Scientist: The target is a GNAT superfamily N-acetyltransferase from Actinoplanes, possibly one domain of it: MEDLIQGGYVLTADPQRVDFTRVHRWLAEESYWAVGRSHDLVARSIDGSLPYSIFAGAEQVGFARAVTDGATFAWICDVFIDGTHRGRGLGKWLIDSILADLSERGVQRFLLATRDAQEVYRRSGFAELEGAHRFMEIDRRPTGNPILGRA

The starting design is a 63-residue minibinder: MKRQMTYAEFREFQRRMDRLSPEEKRELAREKLEELKEHPERFELNPILRRAFLSYLEEEIAK

In silico complex, binder last:
């Protein structure tokens, strides 16, 4: 995917552009879902997925990643917008851009989990699962970190 | 291709650090940072691992 430009922001899928220190701080210290995630785990998660970044000049201000085979399915997670840049449509732009990029590759099914942002993602076309009982899990995470990689 | 650093080696290093006093952690982190900067070729296949390892070490030094 080529870089996208909107309203003074650049969105890129280039993993070499990821500001690791900033993304790690967002996930491990400022998110509700990834508190205490180690540097190793964050790095491995990025390495095993497709990272997407938003920049304002040289500063990274947004991040998300897609866990996917690039063909049949994608799990969108670790979505974070810097607090001083919220309320400007960056989250929707990020999600819509990921959906467009992966749809171009032929991916037709996208999932995410969110604690309280259902309306945000509904605007990008997500709906709550009607057949949620068909999803089964084994959750071995320690108490207080209930989900690995949330939107 | 030179021998590459692995995530397993990074995890093992972090476990070693977790057993140390704050001053011992800083000293080991400085030594490792110097070593890794001298050997960038160990990360040719995984630049994100290099950035993560350096980030971790710099944070431990700064504590």
């Amino acid at each position: 995917m080529e870089d996208l430009i909107q309203g003074g922001y650049v969105l890129t899928a280039d993993p070499q552009r990821v500001d690791f220190t900033r993304v790690h701080r967002w996930l491990a210290e400022e998110s509700y879902w990834a508190v205490g995630r180690s540097h190793d785990l964050v790095a491995r998660s990025i390495d095993g997925s497709l990272p997407y970044s938003i920049f304002a000049g040289a500063e990274q201000v947004g991040f998300a990643r897609a866990v996917t085979d690039g063909a049949t399915f994608a799990w969108i997670c670790d979505v974070f917008i810097d607090g001083t840049h919220r309320g400007r449509g960056l989250g929707k732009w990020l999600i819509d851009s990921i959906l467009a990029d992966l749809s171009e590759r032929g991916v037709q099914r996208f999932l995410l989990a969110t604690r309280d942002a259902q309306e945000v993602y509904r605007r990008s076309g997500f709906a709550e699962l009607e057949g949620a009982h068909r999803f089964m899990e084994i959750d071995r995470r320690p108490t207080g970190n209930p989900i690995l990689g949330r939107a | 291709m030179k021998r590459q650093m692995t995530y397993a080696e990074f995890r093992e290093f972090q476990r070693r650090m977790d057993r140390l006093s704050p001053e011992e952690k800083r000293e080991l982190a400085r030594e490792k940072l110097e070593e890794l900067k001298e050997h960038p070729e160990r990360f040719e296949l995984n630049p994100i691992l290099r950035r993560a390892f350096l980030s971790y070490l710099e944070e431990e030094i700064a504590k």

Where does it sit?

Colleague: On a mostly helical site, where the target's nonpolar F20, A43 and I46 lie among its polar T21, H39, D40, R44 and D47. The binder approaches mainly with helices 1 and 3. Every structure and effect on binding here is a computed prediction, not a measurement.

Scientist: Does I48A+A52S in the binder reduce binding?

Colleague: Yes, predicted binding falls sharply. On helix 3, I48 rests against target A43 and A52 against target F20, but the mutant has no reliable placement. Shortening one and making the other polar probably weakens this nonpolar patch. The starting design remains the parent, the best design so far, on which new changes are made.

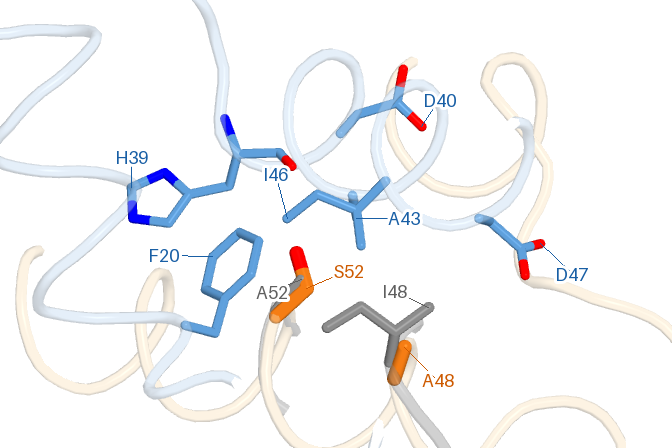
I48A+A52S overlaid on the parent's pose, with old side chains gray, new ones orange, and target residues, including F20 and A43, blue. The close-ups each come from a single predicted structure, whose polar contacts are dashed; the text counts only contacts that most of the models share.

Scientist: Is binding worse or better with E9D+I48L?

Colleague: Better, by prediction, and this becomes the parent. L48 keeps the contact with target A43 and also reaches I46 and D47, although binder Y7 loses its hydrogen bond to the A43 backbone. Position 9, on helix 1, has no lasting target contact either way, so leucine's shape, branching farther from the backbone, is the likelier cause.

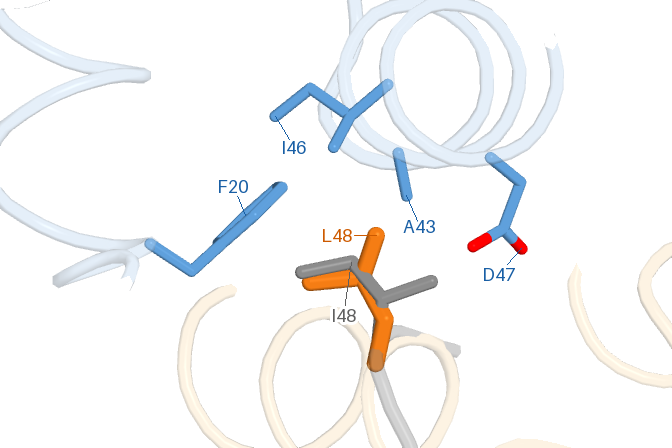
I48L beside target F20, A43, I46 and D47.

Scientist: Is the F10L+E59D mutant worse at binding than the parent?

Colleague: No, they're predicted to be comparable, so the parent stays. On helix 1, leucine lies against target H39 and D40 as phenylalanine does. On helix 3, the shorter D59 keeps the hydrogen bond to target H39 and avoids the like charge of target E29, without evident net benefit.

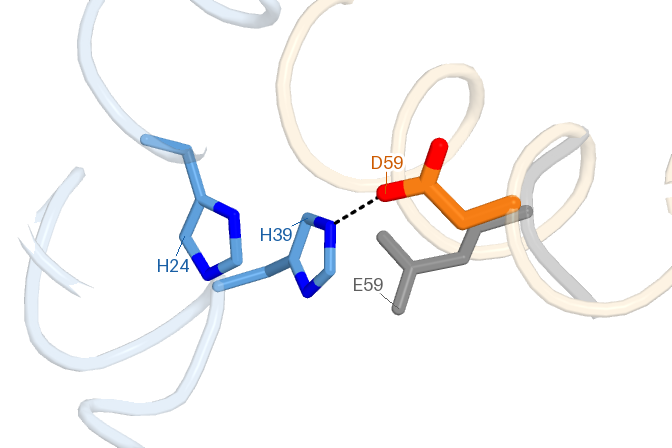
E59D with target H24 and H39.

Scientist: Predict the effect of R51L+A52R on complex formation.

Colleague: It is predicted to be strongly disfavoured, with no dependable pose. R51, on helix 3, hydrogen-bonds to the target backbone at P15, Q16 and V18, which a leucine side chain cannot do. Arginine at 52 may also crowd target F20, where the parent puts only a methyl group.

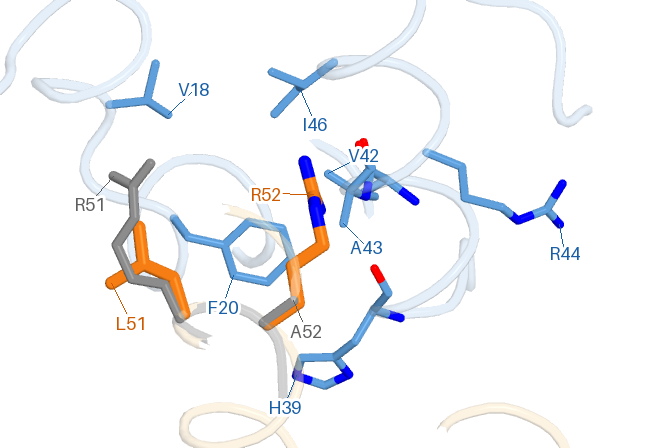
R51L+A52R overlaid on the parent's pose, near target V18, F20 and H39.

Scientist: Does Y7L+H39G+Y56F reduce binding?

Colleague: Yes, greatly in the prediction, and the pose becomes uncertain. Y7, on helix 1, lies along target A43, R44 and D47 and hydrogen-bonds to D47; leucine lacks both ring and hydroxyl. Y56, on helix 3, leans on target H39, while the binder's own H39 is a loop residue without stable target contact. Losing Y7 is a plausible cause, but it isn't isolated.

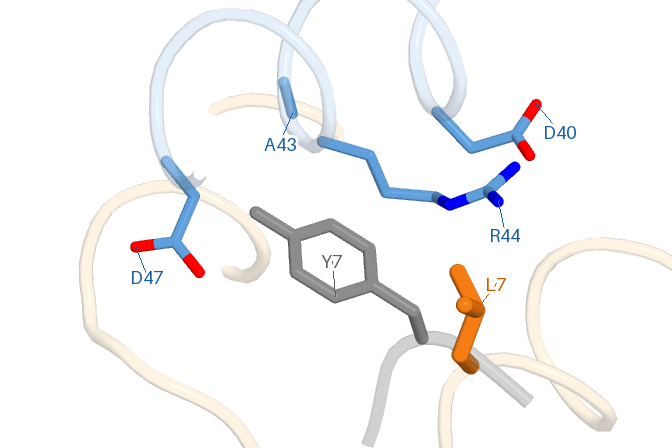
Y7L with target D40, A43, R44 and D47.

Scientist: Is binding worse or better with Q14E+L57V?

Colleague: Predicted binding is better, and both changes carry forward. Q14, on helix 1, only grazes target D40, whereas E14 hydrogen-bonds to the backbone of target H39 and D40. These begin a helix, where exposed amide groups suit a carboxylate, perhaps enough to outweigh repulsion from D40. Binder Y7 also regains its bond to target A43. Position 57, on helix 3, has no consistent target contact before or after.

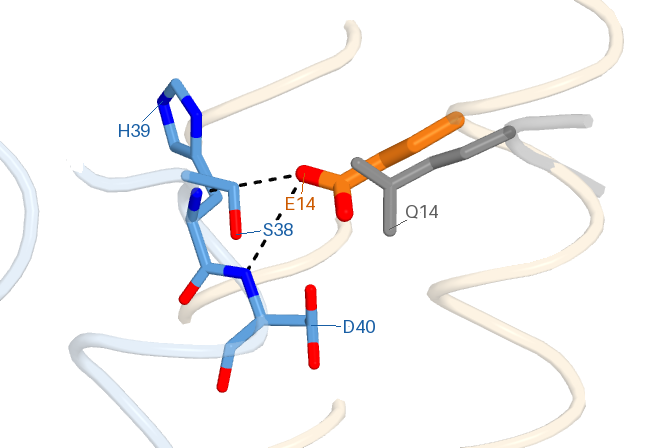
Q14E beside target S38, H39 and D40.

Scientist: Is R11Y+A52T worse at binding than this parent?

Colleague: Yes, it is predicted to be far worse, with no trustworthy pose. R11, on helix 1, lies against target D40, though also near the positive R44. Tyrosine removes a charge that complements D40, and branched threonine may fit poorly where A52 meets target F20.

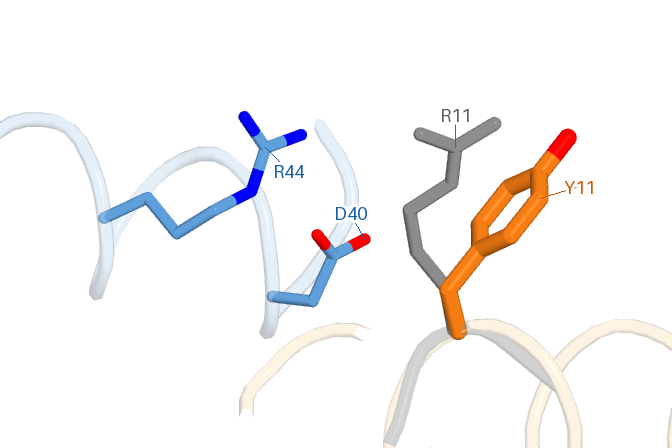
R11Y overlaid on the parent's pose, with target D40 and R44.

Scientist: What should F10L+E12R+R42N do to complex formation?

Colleague: It is predicted to leave it about the same, and the parent is kept. L10 again preserves the contacts with target H39 and D40. Position 12 on helix 1 and position 42 in a loop have no regular target partner in either form. Binder Y7's bond to the target A43 backbone disappears, at no apparent net cost.

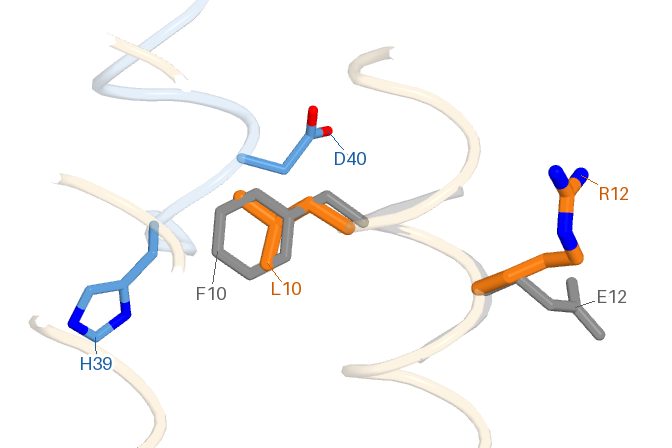
F10L+E12R with target H39 and D40.

Scientist: Does M5A+L36I reduce binding?

Colleague: No, predicted binding holds, and the parent stays. Neither position 5, in a loop, nor 36, on helix 2, engages the target steadily before or after. Binder Y7 again loses its backbone bond to target A43, suggesting that bond is dispensable.

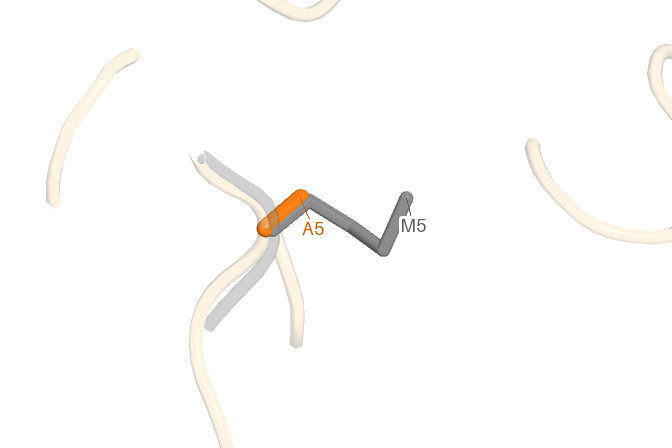
M5A, with no target residue near enough to show.

Scientist: Is binding worse or better with E14L+A52L+S55Q?

Colleague: Much worse, as modelled, and no pose is convincing. Leucine cannot make E14's bonds to the target backbone. On helix 3, A52 and S55 both touch target F20, and S55 hydrogen-bonds to target T21, so enlarging both may push the helix away.

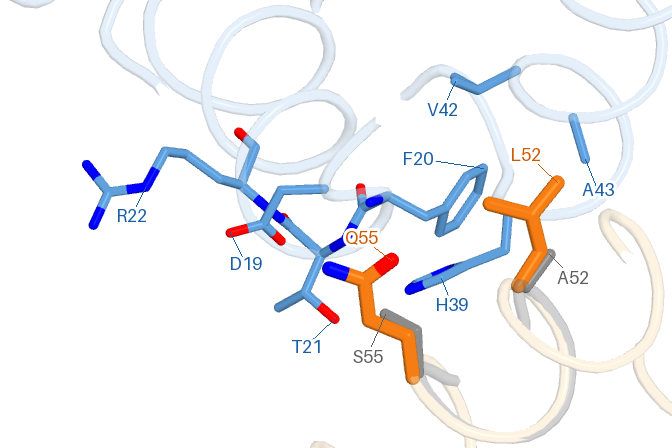
A52L+S55Q overlaid on the parent's pose, near target F20, T21 and H39.

Scientist: Is K25R+L36I+N46S worse at binding than the parent?

Colleague: No, it's predicted to be better and becomes the parent. Loop residue N46 hydrogen-bonds to target D47 in the starting design but by now only brushes it; serine's short hydroxyl side chain restores that bond. Binder E59 also no longer sits near target E29. Positions 25 and 36, on helix 2, make no sustained target contact, so N46S is the likeliest contributor.

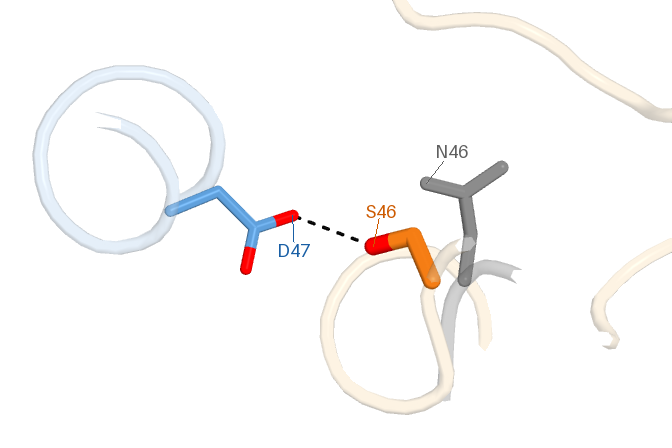
N46S beside target D47.

Scientist: Predict how L48A+A52S affects complex formation.

Colleague: It is predicted to be heavily disfavoured, leaving the placement unresolved. L48 now touches target F20, A43, I46 and D47, a surface alanine is too short to span. Serine at 52 also brings a hydroxyl to target F20's nonpolar ring. Either could be responsible.

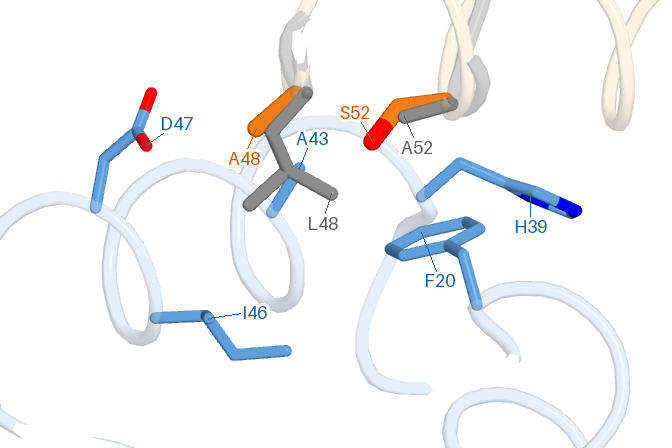
L48A+A52S overlaid on the parent's pose, near target F20, A43, I46 and D47.

Scientist: Does F10D+L49R reduce binding?

Colleague: Yes, a large drop is predicted, with no reliable pose. F10 covers target H39 and D40, so aspartate would trade that packing for likely repulsion from D40. L49, on helix 3, only skims target D47; any attraction arginine might offer there does not rescue the mutant.

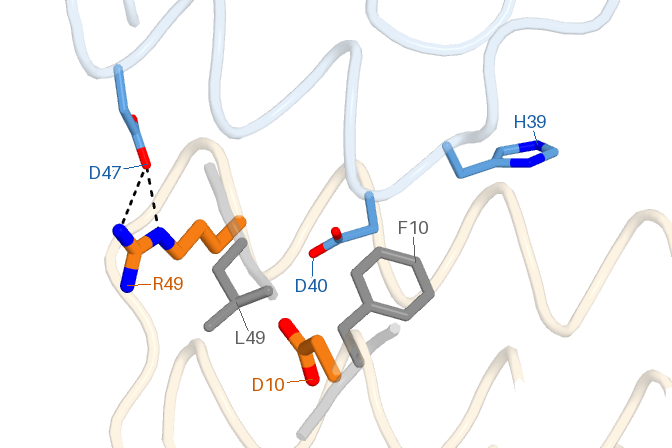
F10D+L49R with target H39, D40 and D47.

Scientist: Is binding worse or better with Y56N+E59H?

Colleague: Far worse in the prediction, and the binder cannot be placed with confidence. Both parent residues engage target H39, Y56 by packing and E59 by a hydrogen bond. Asparagine offers much less surface than tyrosine, and histidine may be a poor substitute for the carboxylate.

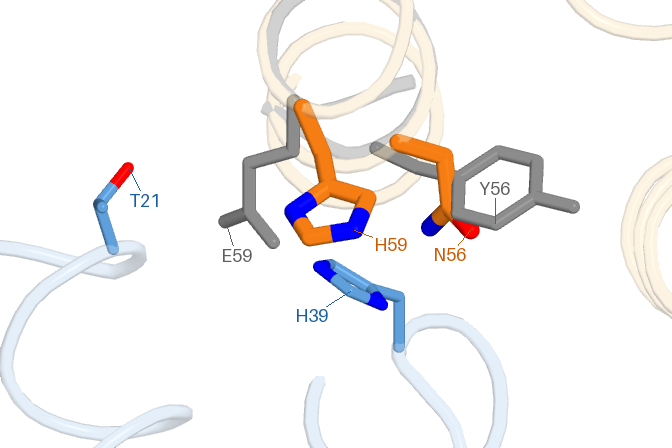
Y56N+E59H overlaid on the parent's pose, with target T21 and H39.

Scientist: Is E14M+L48I worse at binding than the parent?

Colleague: Yes, it is predicted to be worse. M14 still touches target D40 but loses the backbone bonds to H39 and D40. I48 keeps target A43 and I46 but loses F20 and D47. Binder R51 also gives up its bond to target V18. Similar size seems insufficient without the matching chemistry and shape.

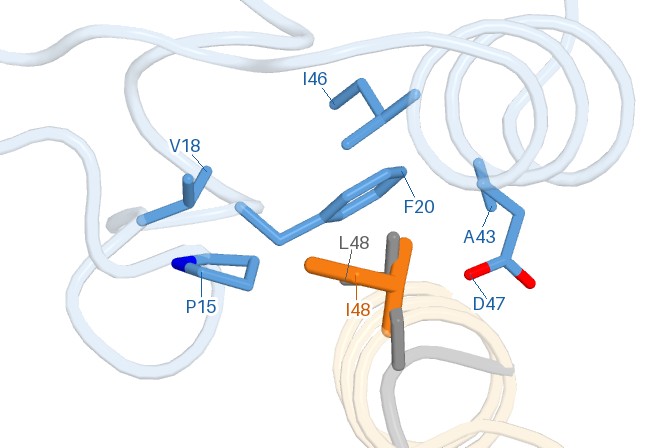
L48I with target F20, A43, I46 and D47.

Scientist: What is expected of Y7S+I36L+L48Y?

Colleague: Complex formation is predicted to be strongly disfavoured, without a credible pose. Y7 spans target D40, A43, R44 and D47, hydrogen-bonding to A43 and D47, and serine lacks that reach. Tyrosine may be too bulky for L48's place by target F20 and I46. I36L merely restores a residue outside the interface.

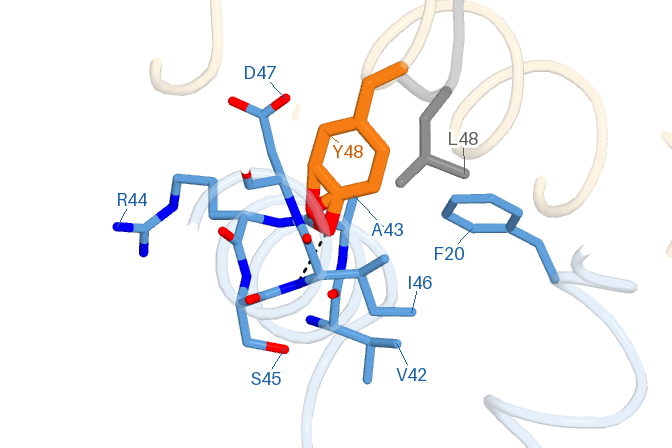
L48Y among target F20, A43, I46 and D47.

Scientist: Does F10W+E14W reduce binding?

Colleague: Yes, computed binding drops steeply, and no clear pose emerges. F10 and E14 sit a helical turn apart, both against target H39 and D40. Two tryptophans probably overcrowd that spot, and neither can accept hydrogen bonds as glutamate does.

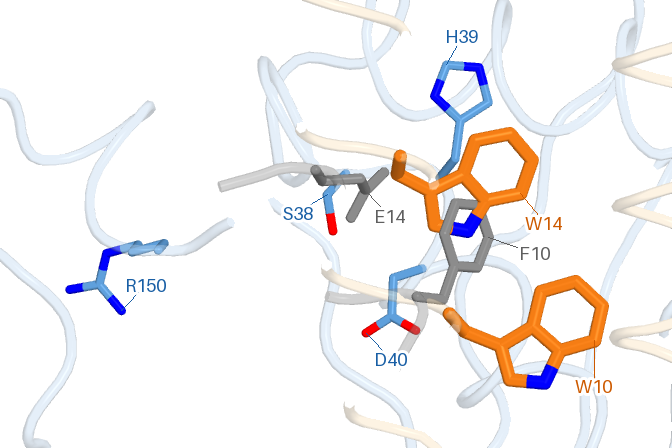
F10W+E14W with target S38, H39, D40 and R150.

Scientist: Is binding worse or better with R11E+A52I?

Colleague: Much worse, by prediction, with the placement in doubt. R11 forms a salt bridge with target D40, which glutamate would repel, even if it suits nearby target R44. Isoleucine adds branched bulk where A52 meets target F20. Their shares of the loss can't be separated.

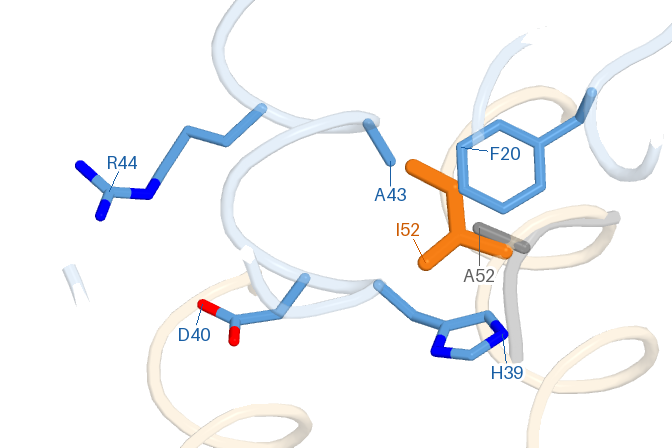
A52I overlaid on the parent's pose, near target F20, H39 and A43.

Scientist: Which design is best overall?

Colleague: The one carrying E9D+Q14E+K25R+L36I+N46S+I48L+L57V, which has a confidently modelled interface and is predicted to bind far better than the start: MKRQMTYADFREFERRMDRLSPEERRELAREKLEEIKEHPERFELSPLLRRAFLSYVEEEIAK

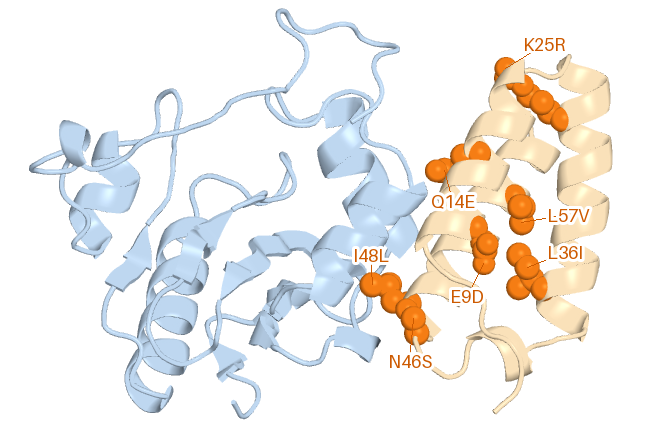
The final complex, with the target pale blue, the binder pale orange, and side chains that differ from the start as orange spheres.

Scientist: So what does this target want from a binder?

Colleague: The predictions favour leucine at 48 against target F20, A43 and I46, glutamate at 14 for the target backbone at H39 and D40, and serine at 46 for target D47. Each arrives with other changes, so its credit is inferred from contacts.

Around these, they favour keeping Y7 along target A43 and D47, R11 paired with target D40, R51 bonded to the target backbone, S55 by target T21, and Y56 on target H39. Position 10 appears to accept phenylalanine or leucine, and 59 either acidic residue.

Alanine looks safest at 52, facing target F20: every mutant with something larger or more polar there fares far worse, though none changes it alone. The predictions also argue against acids at 10 or 11 near target D40, paired tryptophans at 10 and 14, and anything much smaller or bulkier than leucine at 48.